# Designing a nanobody against a PilZ domain-containing protein

The target, a PilZ domain-containing protein from Pseudomonadota (possibly one domain of it): MPSPERRQGTRKPLKYTAMLAHTAGHRLCTLRELSLSGAMLDVGWGALTHDAPVRLMVDLPVDSGVRGYTLSATVARVTTSGTALRFADLDAETLLALSQFLRTH

The starting nanobody: QVQLVETGGGLVQPGGSLKLSCAASGSISSFNFMGWYRQAPGKQRELVATMSRGGSTISEDSVKGRFTISRDNAKNTVYLQMNSLKPEDTAVYYCNAFRFTSGEAQYWGQGTQVTVSS

A model of the two together, with the target as the first chain:
Amino acid sequence: MPSPERRQGTRKPLKYTAMLAHTAGHRLCTLRELSLSGAMLDVGWGALTHDAPVRLMVDLPVDSGVRGYTLSATVARVTTSGTALRFADLDAETLLALSQFLRTH
Amino acid sequence: QVQLVETGGGLVQPGGSLKLSCAASGSISSFNFMGWYRQAPGKQRELVATMSRGGSTISEDSVKGRFTISRDNAKNTVYLQMNSLKPEDTAVYYCNAFRFTSGEAQYWGQGTQVTVSS
């Protein structure tokens, strides 16, 4: 059985907009990839460095529409293709919402 | 074209309260984010608070616990309840909205002055 962190198949464009917040400011961005442990965002932001603390605001689909979440994270890496985040201290409600979203995508 | 109109600013003493309103000319449920920025004299415009379509919020640390963002979709209006006002909250407050479609669309109001002074 493939590892849950391995992605299979063609990645589709995502239209889940997000706001990435940092002490240097905030940026509107697009959520390109999401897992239980992190995210990939379509944003290049020169003020961000490895391990910088950030918060990610994202709306995720739920049974009754969308629900907004604010996720604490650190910058795992900044590349020419975007910014990778590692989540920290997610609560049970958020993990459940992420698990349900990932099951259907 | 969307127009955003702020009201509710004014002069208030320290410790006082104000409620700002931002009325949109179209449906606010179509925006990914709506919120409030402010600009004090000689400073850059800064985020005060913003709300996502799904209801998540972020506020600047200096206003947490004192300012509350809310909305009424039926009235196409976003609010900022400002309590325990301090002189350093003196600024022009701007409504801001983002709509992500095939490209970004960002809208600003013209601003409302808030002055906190004895």
């Amino acid at each position: 059985m493939p590892s849950p962190e391995r992605r299979q198949g063609t990645r589709k464009p995502l239209k889940y907009t997000a706001m990435l917040a940092h002490t240097a400011g905030h940026r509107l961005c697009t959520l390109r990839e999401l897992s239980l442990s992190g995210a990939m965002l379509d944003v290049g932001w020169g003020a961000l460095t490895h391990d910088a603390p950030v918060r990610l605001m994202v709306d995720l689909p739920v049974d009754s529409g969308v629900r907004g979440y604010t996720l604490s994270a650190t910058v795992a890496r900044v590349t020419t293709s975007g910014t990778a985040l590692r989540f920290a201290d997610l609560d049970a409600e958020t993990l459940l919402a992420l698990s349900q979203f990932l099951r259907t995508h | 074209q969307v127009q955003l109109v702020e009201t509710g600013g004014g002069l208030v003493q320290p410790g006082g309260s104000l409620k700002l309103s931002c009325a949109a000319s179209g449906s606010i449920s179509s925006f990914n984010f709506m919120g409030w920025y402010r600009q004090a004299p000689g400073k850059q415009r800064e985020l005060v608070a913003t709300m996502s379509r799904g209801g998540s919020t972020i506020s600047e640390d200096s206003v947490k616990g004192r300012f509350t963002i809310s909305r009424d979709n039926a009235k196409n209006t976003v609010y900022l309840q400002m309590n325990s006002l301090k002189p350093e909250d003196t600024a022009v407050y701007y409504c801001n909205a983002f709509r992500f479609t095939s490209g970004e669309a960002q809208y600003w109001g013209q601003g409302t002055q808030v002055t906190v002074s004895s």

The site lies mostly on the target's strands. The binder's CDR2 loop meets target Met57, Asp59 and Gly68 through Thr70, while CDR1 and CDR3 cover the patch around target Thr17, Met19 and Leu28. The binder's framework rests against target His26. Numbering is sequential along each chain.

Every structure and outcome here is computed, with no binding measurements behind it. Each variant is made from the current lead and compared with it.

## CDR2 and the neighboring loops

If we swap in Ser56→His and Glu104→Met, does the binder hold the target any differently?

Result: Yes, its predicted hold is far weaker. In the lead, binder Ser56 lies against target Gly68 and Tyr69 and hydrogen-bonds to Thr70, while binder Glu104 touches target Leu28. The variant has no reliable pose. Histidine may crowd the strand, but either substitution could be responsible.

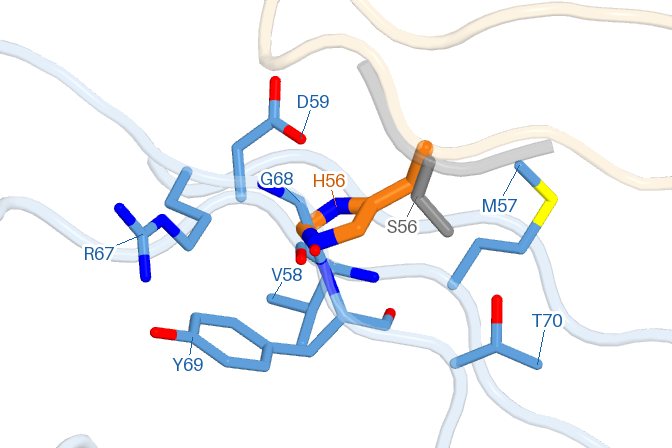
Ser56→His laid onto the earlier pose near target Gly68, Tyr69 and Thr70, with the old side chain gray, the new one orange and target residues blue. Each close-up shows one of several predicted models, with close polar atoms joined by dashes; some don't hold up in repeat predictions, and the text doesn't count them.

What's the likely effect of Asn32→Thr with Arg53→Trp?

Result: Likely a loss in predicted binding. Binder Asn32 in CDR1 rests on target Thr17, and the backbone of binder Arg53 bonds to target Asp59. The variant cannot be placed with confidence, so the cause is unclear.

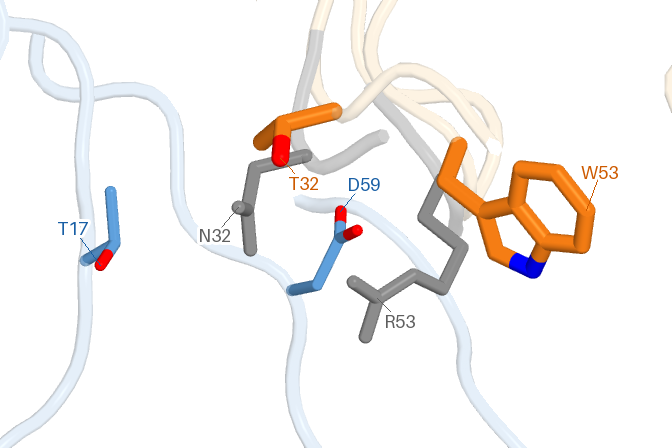
Arg53→Trp and Asn32→Thr with target Thr17 and Asp59.

Is Ser56→Ala a gain, a loss or neutral for binding?

Result: A predicted gain, and it becomes the current lead. Alanine gives up the hydrogen bond to target Thr70 but stays against Gly68 and Tyr69, and binder Ile58 now reaches target Thr70. A small nonpolar group may fit this spot better than a hydroxyl, which must shed water to be buried.

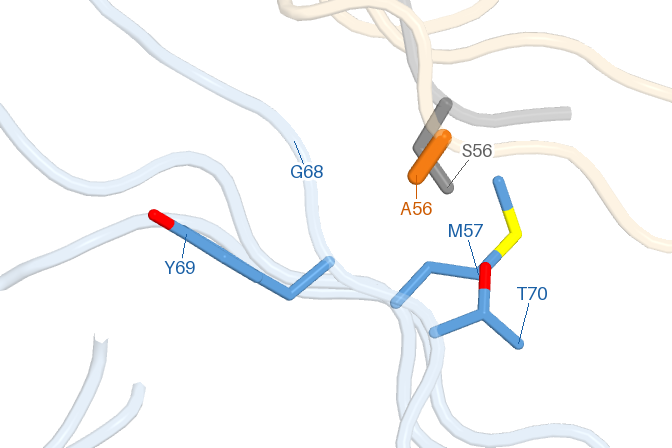
Ser56→Ala with target Gly68, Tyr69 and Thr70.

Do Phe33→Tyr and Phe98→Glu change the binder's hold?

Result: Yes, the modelled hold weakens. Binder Tyr33 keeps the old ring's contacts with target Met19, Leu28 and Met57 and bonds to the Met19 backbone, but loses Ala18. Binder Glu98 lies against target Leu28, whereas phenylalanine only grazed Met19. Polar groups may be costly on this hydrophobic patch, even with a new hydrogen bond.

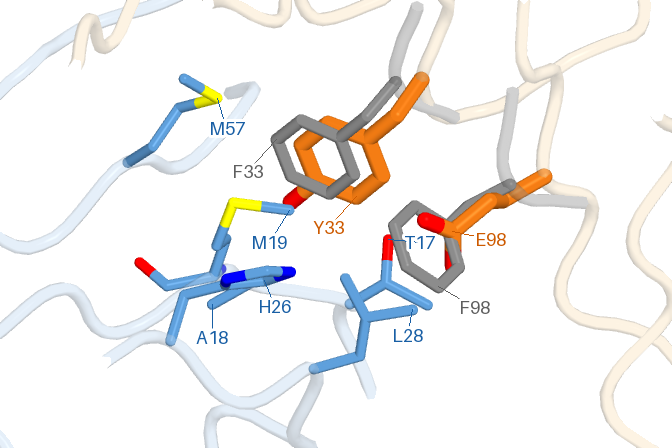
Phe33→Tyr and Phe98→Glu with target Ala18, Met19, Leu28 and Met57.

What should we expect from Gly55→Phe with Thr57→Asp?

Result: A large loss in predicted binding. Binder Gly55 skims target Asp59 and Gly68, and the backbone of binder Thr57 bonds to target Thr70. No dependable pose emerges for the variant. Added bulk or charge might disturb how CDR2 sits along the strand.

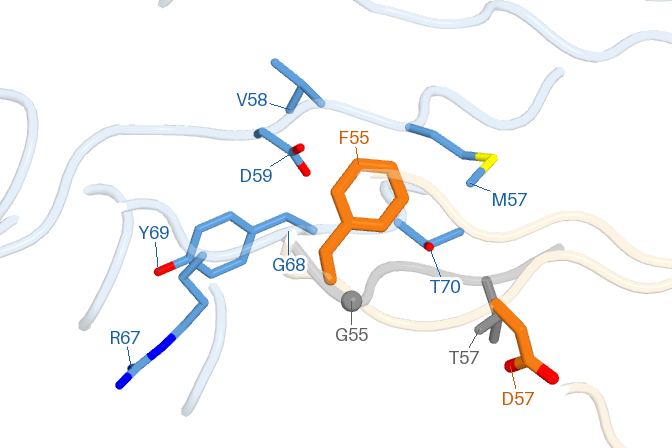
Gly55→Phe and Thr57→Asp laid onto the earlier pose near target Asp59, Gly68 and Thr70.

Gain, loss or neutral: where does Ser102→Gly with Gln106→Ser fall?

Result: Neutral in the prediction, so the lead stays. Neither CDR3 position has a lasting target contact before or after. Elsewhere, binder Thr50 trades target Met57 for Met19 and binder Ile58 leaves target Thr70, with no evident net effect.

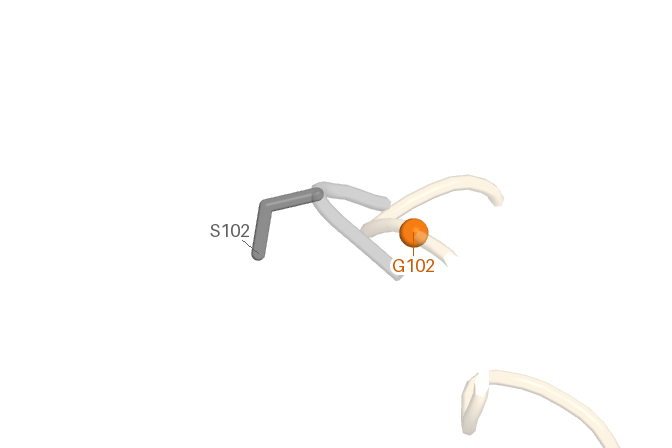
Ser102→Gly, with no target residue near enough to draw.

With Ser52→Asn alone, does the binder hold on any differently?

Result: Yes, it is predicted to lose much of its hold. Binder Ser52 in CDR2 hydrogen-bonds to target Asp59, and the variant lacks a trustworthy pose. Asparagine can also donate hydrogen bonds, which suggests that serine's size and geometry matter here.

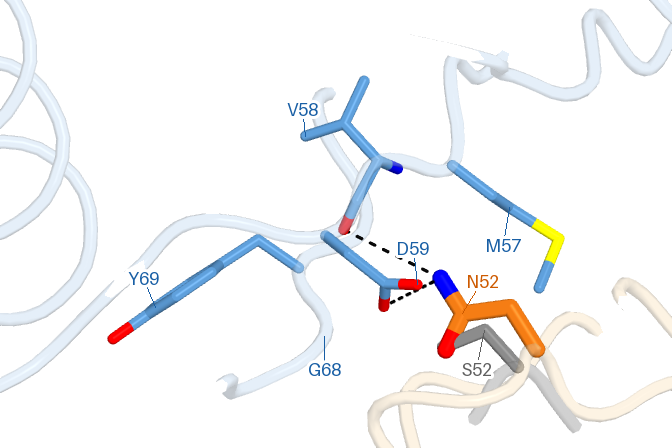
Ser52→Asn with target Met57, Val58 and Asp59.

## The Leu28 patch and the Asp59 strand

What's the likely effect of Ala56→Ser with Phe98→Tyr?

Result: Likely a loss in computed binding. Binder Tyr98 gains contact with target Thr17 and Leu28, and binder Ser56 still touches target Gly68 and Tyr69. However, binder Thr57 loses its backbone bond to target Thr70, and binder Ile58 leaves target Arg55 and Thr70. The restored serine is a plausible cause, given alanine's earlier advantage.

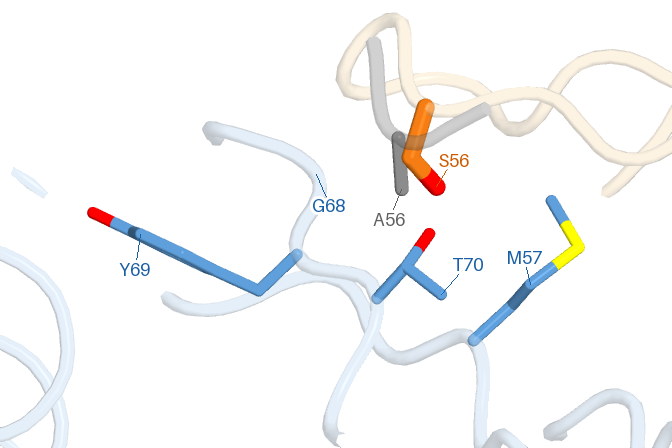
Ala56→Ser with target Gly68, Tyr69 and Thr70.

Is Phe98→Tyr with Phe100→Arg a gain, a loss or neutral?

Result: A predicted gain, and both substitutions join the lead. Binder Tyr98 rests on target Thr17 and Leu28, replacing a faint contact with Met19. Binder Arg100 hydrogen-bonds to target Thr30, whereas phenylalanine leaned on Thr17. Binder Thr50 also picks up target Met19. A long polar side chain may suit these threonines, but the credit cannot be divided.

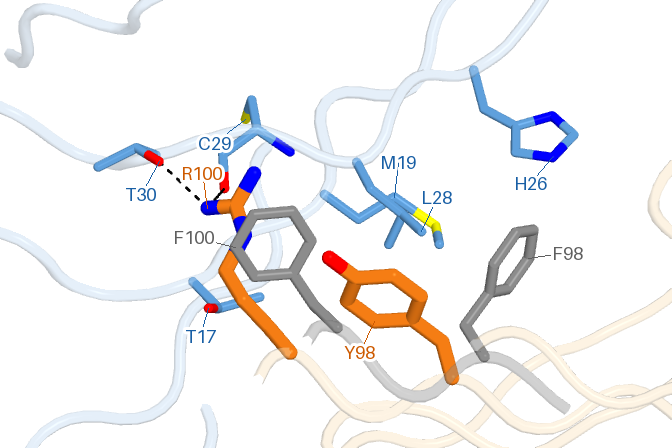
Phe100→Arg and Phe98→Tyr with target Thr17, Leu28 and Thr30.

If we swap in Ser52→Gly and Arg100→Gly, does the hold change?

Result: Yes, the modelled hold is far weaker. The side-chain hydrogen bonds to target Asp59 and Thr30 both disappear, and the glycines hardly reach the target. Binder Asn32 also leaves target Thr17. Missing bonds and floppier loops could both contribute.

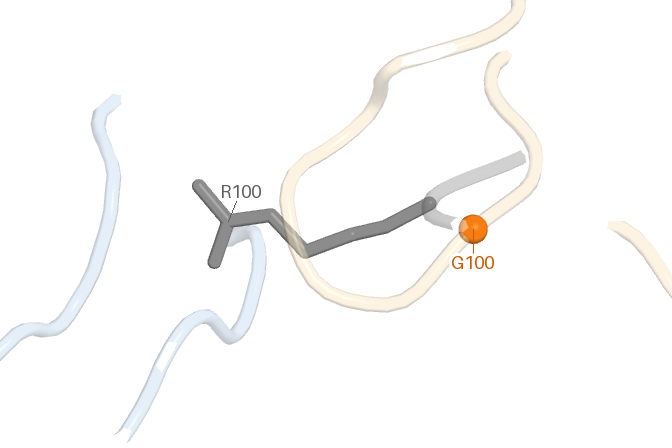
Arg100→Gly, with the old binder laid onto the new pose and no target residue near enough to draw.

What is likely to follow from Ile58→Met with Ala105→Glu?

Result: A gain in predicted binding, and both are carried forward. Binder Met58 keeps isoleucine's contacts with target Ala21, Arg55 and Met57 but drops Thr70. Binder position 105 has no stable contact either way. Flexible methionine may settle more comfortably, though the contacts do not explain the gain.

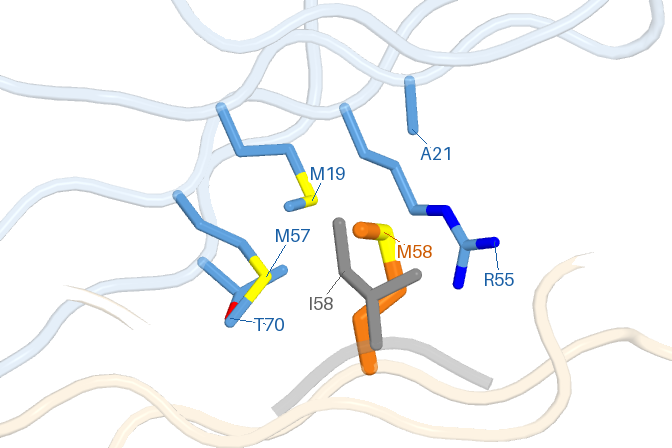
Ile58→Met with target Ala21, Arg55, Met57 and Thr70.

Does Asn32→Asp with Ser52→Tyr count as gain, loss or neutral?

Result: A large predicted loss. Binder Tyr52 gives up the hydrogen bond to target Asp59, bonds to the Thr17 backbone and spreads across Ala18, Met19 and Met57 through Asp59. Binder Asp32 moves from target Thr17 to Leu28. The whole pose shifts, taking binder Phe33 off target Ala18 and Met57 and breaking binder Arg53's backbone bond to target Asp59. The tyrosine ring probably cannot fit the original arrangement.

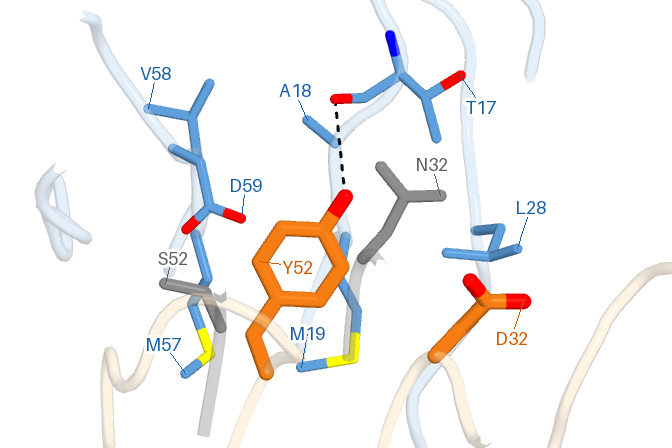
Ser52→Tyr and Asn32→Asp with target Thr17, Leu28, Met57 and Asp59.

Does the binder hold on differently with Ser52→Asn and Thr57→Met?

Result: Yes, its expected hold falls sharply. Binder Asn52 bonds to target Asp59 and the Val58 backbone, but binder position 57 loses its backbone bond to target Thr70. Asn52 already fares badly alone, so its extra contacts may come at the expense of the loop's fit.

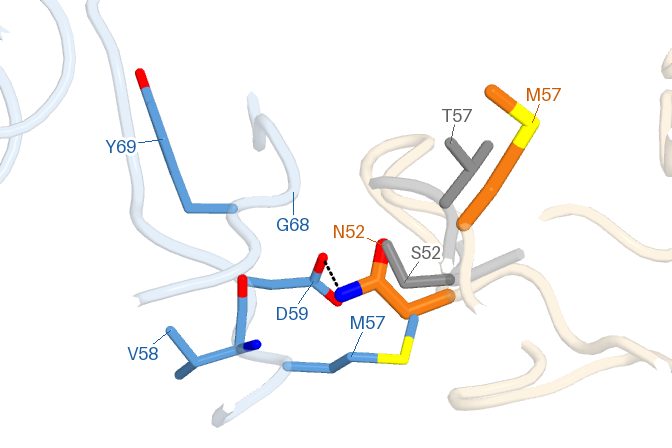
Ser52→Asn and Thr57→Met with target Met57, Val58 and Asp59.

## Around target Thr17 and Thr30

What's the likely effect of Arg53→Tyr with Arg100→Asn?

Result: Likely no real change in predicted binding, and the lead stays. Binder Tyr53 keeps the bond to target Asp59, which comes from the backbone. Binder Asn100 loses the bond to target Thr30 and only brushes Thr17. Either a polar replacement is tolerated there or Tyr53 offsets its cost.

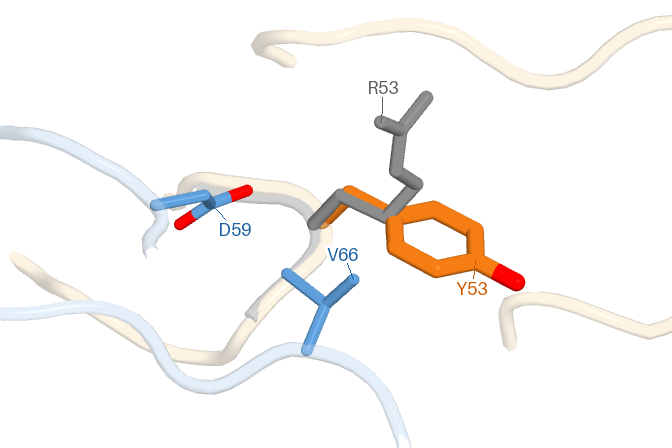
Arg53→Tyr with target Asp59 and Val66.

Is Arg100→Leu alone a gain, a loss or neutral?

Result: A predicted loss. Leucine's side chain cannot hydrogen-bond to target Thr30 and scarcely reaches Thr17, so it seems to offer little in exchange. Binder Thr50 also loses contact with target Met19 and Met57.

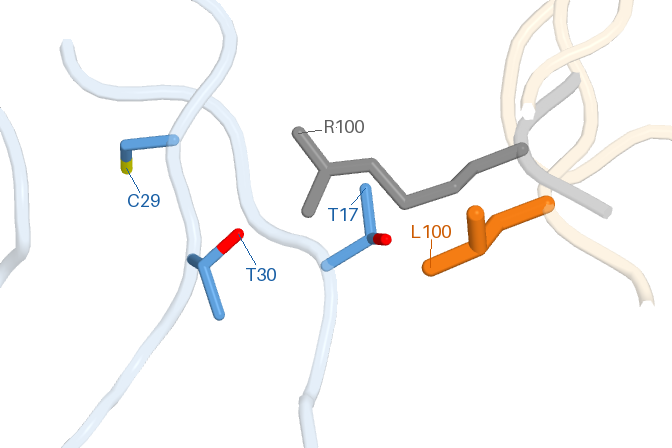
Arg100→Leu with target Thr17, Cys29 and Thr30.

If we swap in Ser102→Arg and Gln106→His, is the hold any different?

Result: Yes, it is predicted to hold better, and this variant becomes the current lead. Binder position 102 still has no lasting contact, while binder His106 now just grazes target Leu28. Binder Arg100 adds a hydrogen bond to target Thr17, so the benefit may be indirect, through the shape of CDR3.

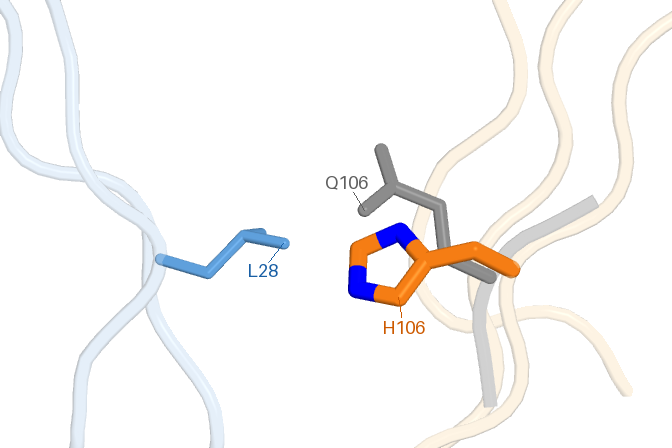
Gln106→His with target Leu28.

What should we expect from Tyr98→Phe with Arg100→Phe?

Result: A large loss in computed binding. Binder Phe98 still meets target Leu28, but binder Phe100 forfeits the bonds to target Thr17 and Thr30 and makes only glancing contact. Binder Thr50 leaves target Met19. The lost bonds are a plausible cause, although the missing tyrosine hydroxyl may also matter.

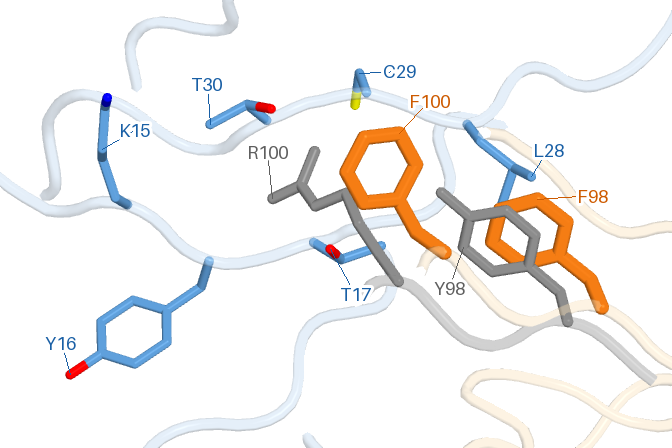
Arg100→Phe and Tyr98→Phe with target Thr17, Leu28 and Thr30.

In the lead carrying Arg102 and His106, is Arg100→Leu a gain, a loss or neutral?

Result: A predicted loss again. The bonds to target Thr17 and Thr30 give way to a faint touch on Thr17, and binder Ser59 loses its backbone bond to target Arg55. This single substitution supports a role for arginine's reach and polar tip.

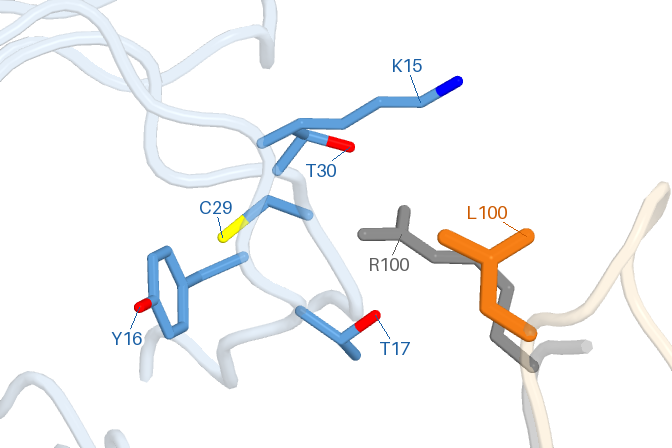
Arg100→Leu with target Lys15, Thr17 and Thr30.

Do Tyr98→Thr and Arg100→Ile alter the binder's hold?

Result: Yes, the modelled hold weakens. Binder Thr98 stays against target Leu28, and binder Ile100 lies on target Thr17 and Leu28. That nonpolar contact apparently does not make up for losing arginine's hydrogen bonds and the tyrosine ring together.

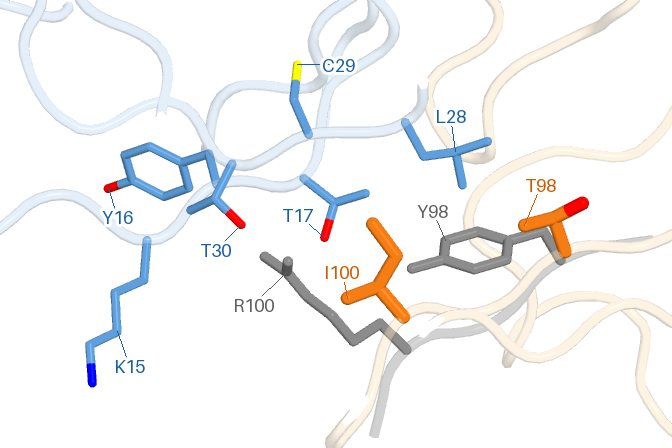
Arg100→Ile and Tyr98→Thr with target Thr17, Leu28 and Thr30.

## The whole interface

The best design carries Ser56→Ala, Ile58→Met, Phe98→Tyr, Phe100→Arg, Ser102→Arg, Ala105→Glu and Gln106→His. It is predicted to bind far better than the start, and its interface is modelled with confidence.

Its sequence: QVQLVETGGGLVQPGGSLKLSCAASGSISSFNFMGWYRQAPGKQRELVATMSRGGATMSEDSVKGRFTISRDNAKNTVYLQMNSLKPEDTAVYYCNAYRRTRGEEHYWGQGTQVTVSS

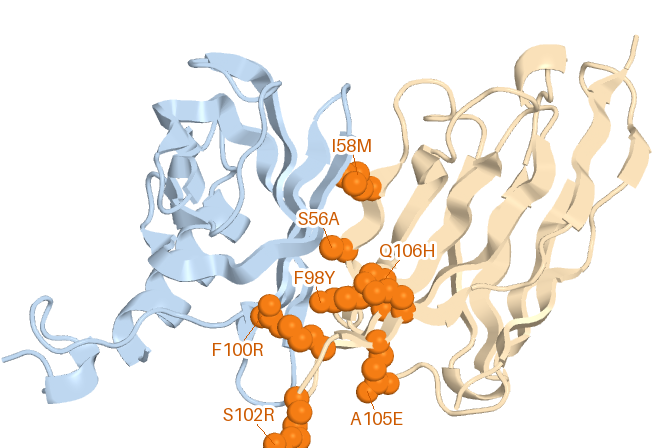
The final complex, with the target pale blue, the binder pale orange and side chains that differ from the start as orange spheres.

The predictions favor a CDR2 that fits closely against the target's strands. Binder Ser52 and the backbones of positions 53 and 54 bond to target Asp59, with further backbone bonds to target Gly68, Thr70 and Arg55. The favored binder side chains are serine at 52, small nonpolar alanine at 56 and, less certainly, methionine at 58.

On the hydrophobic patch, the favored design keeps binder Phe33 against target Ala18, Met19, Leu28 and Met57, and binder Tyr98 on target Leu28. Framework Tyr37 and Leu47 meet target His26, though no variant tests them. At binder position 100, the predictions favor arginine reaching target Thr17 and Thr30, with asparagine possibly tolerated.

They disfavor replacing binder Ser52 and putting a hydrophobic residue at 100. Paired substitutions also caution against bulk at binder positions 55 and 56, changes to Thr57, glutamate at 98 and glycine at 100. Against this target, new contacts appear to be worth little if they unseat CDR2.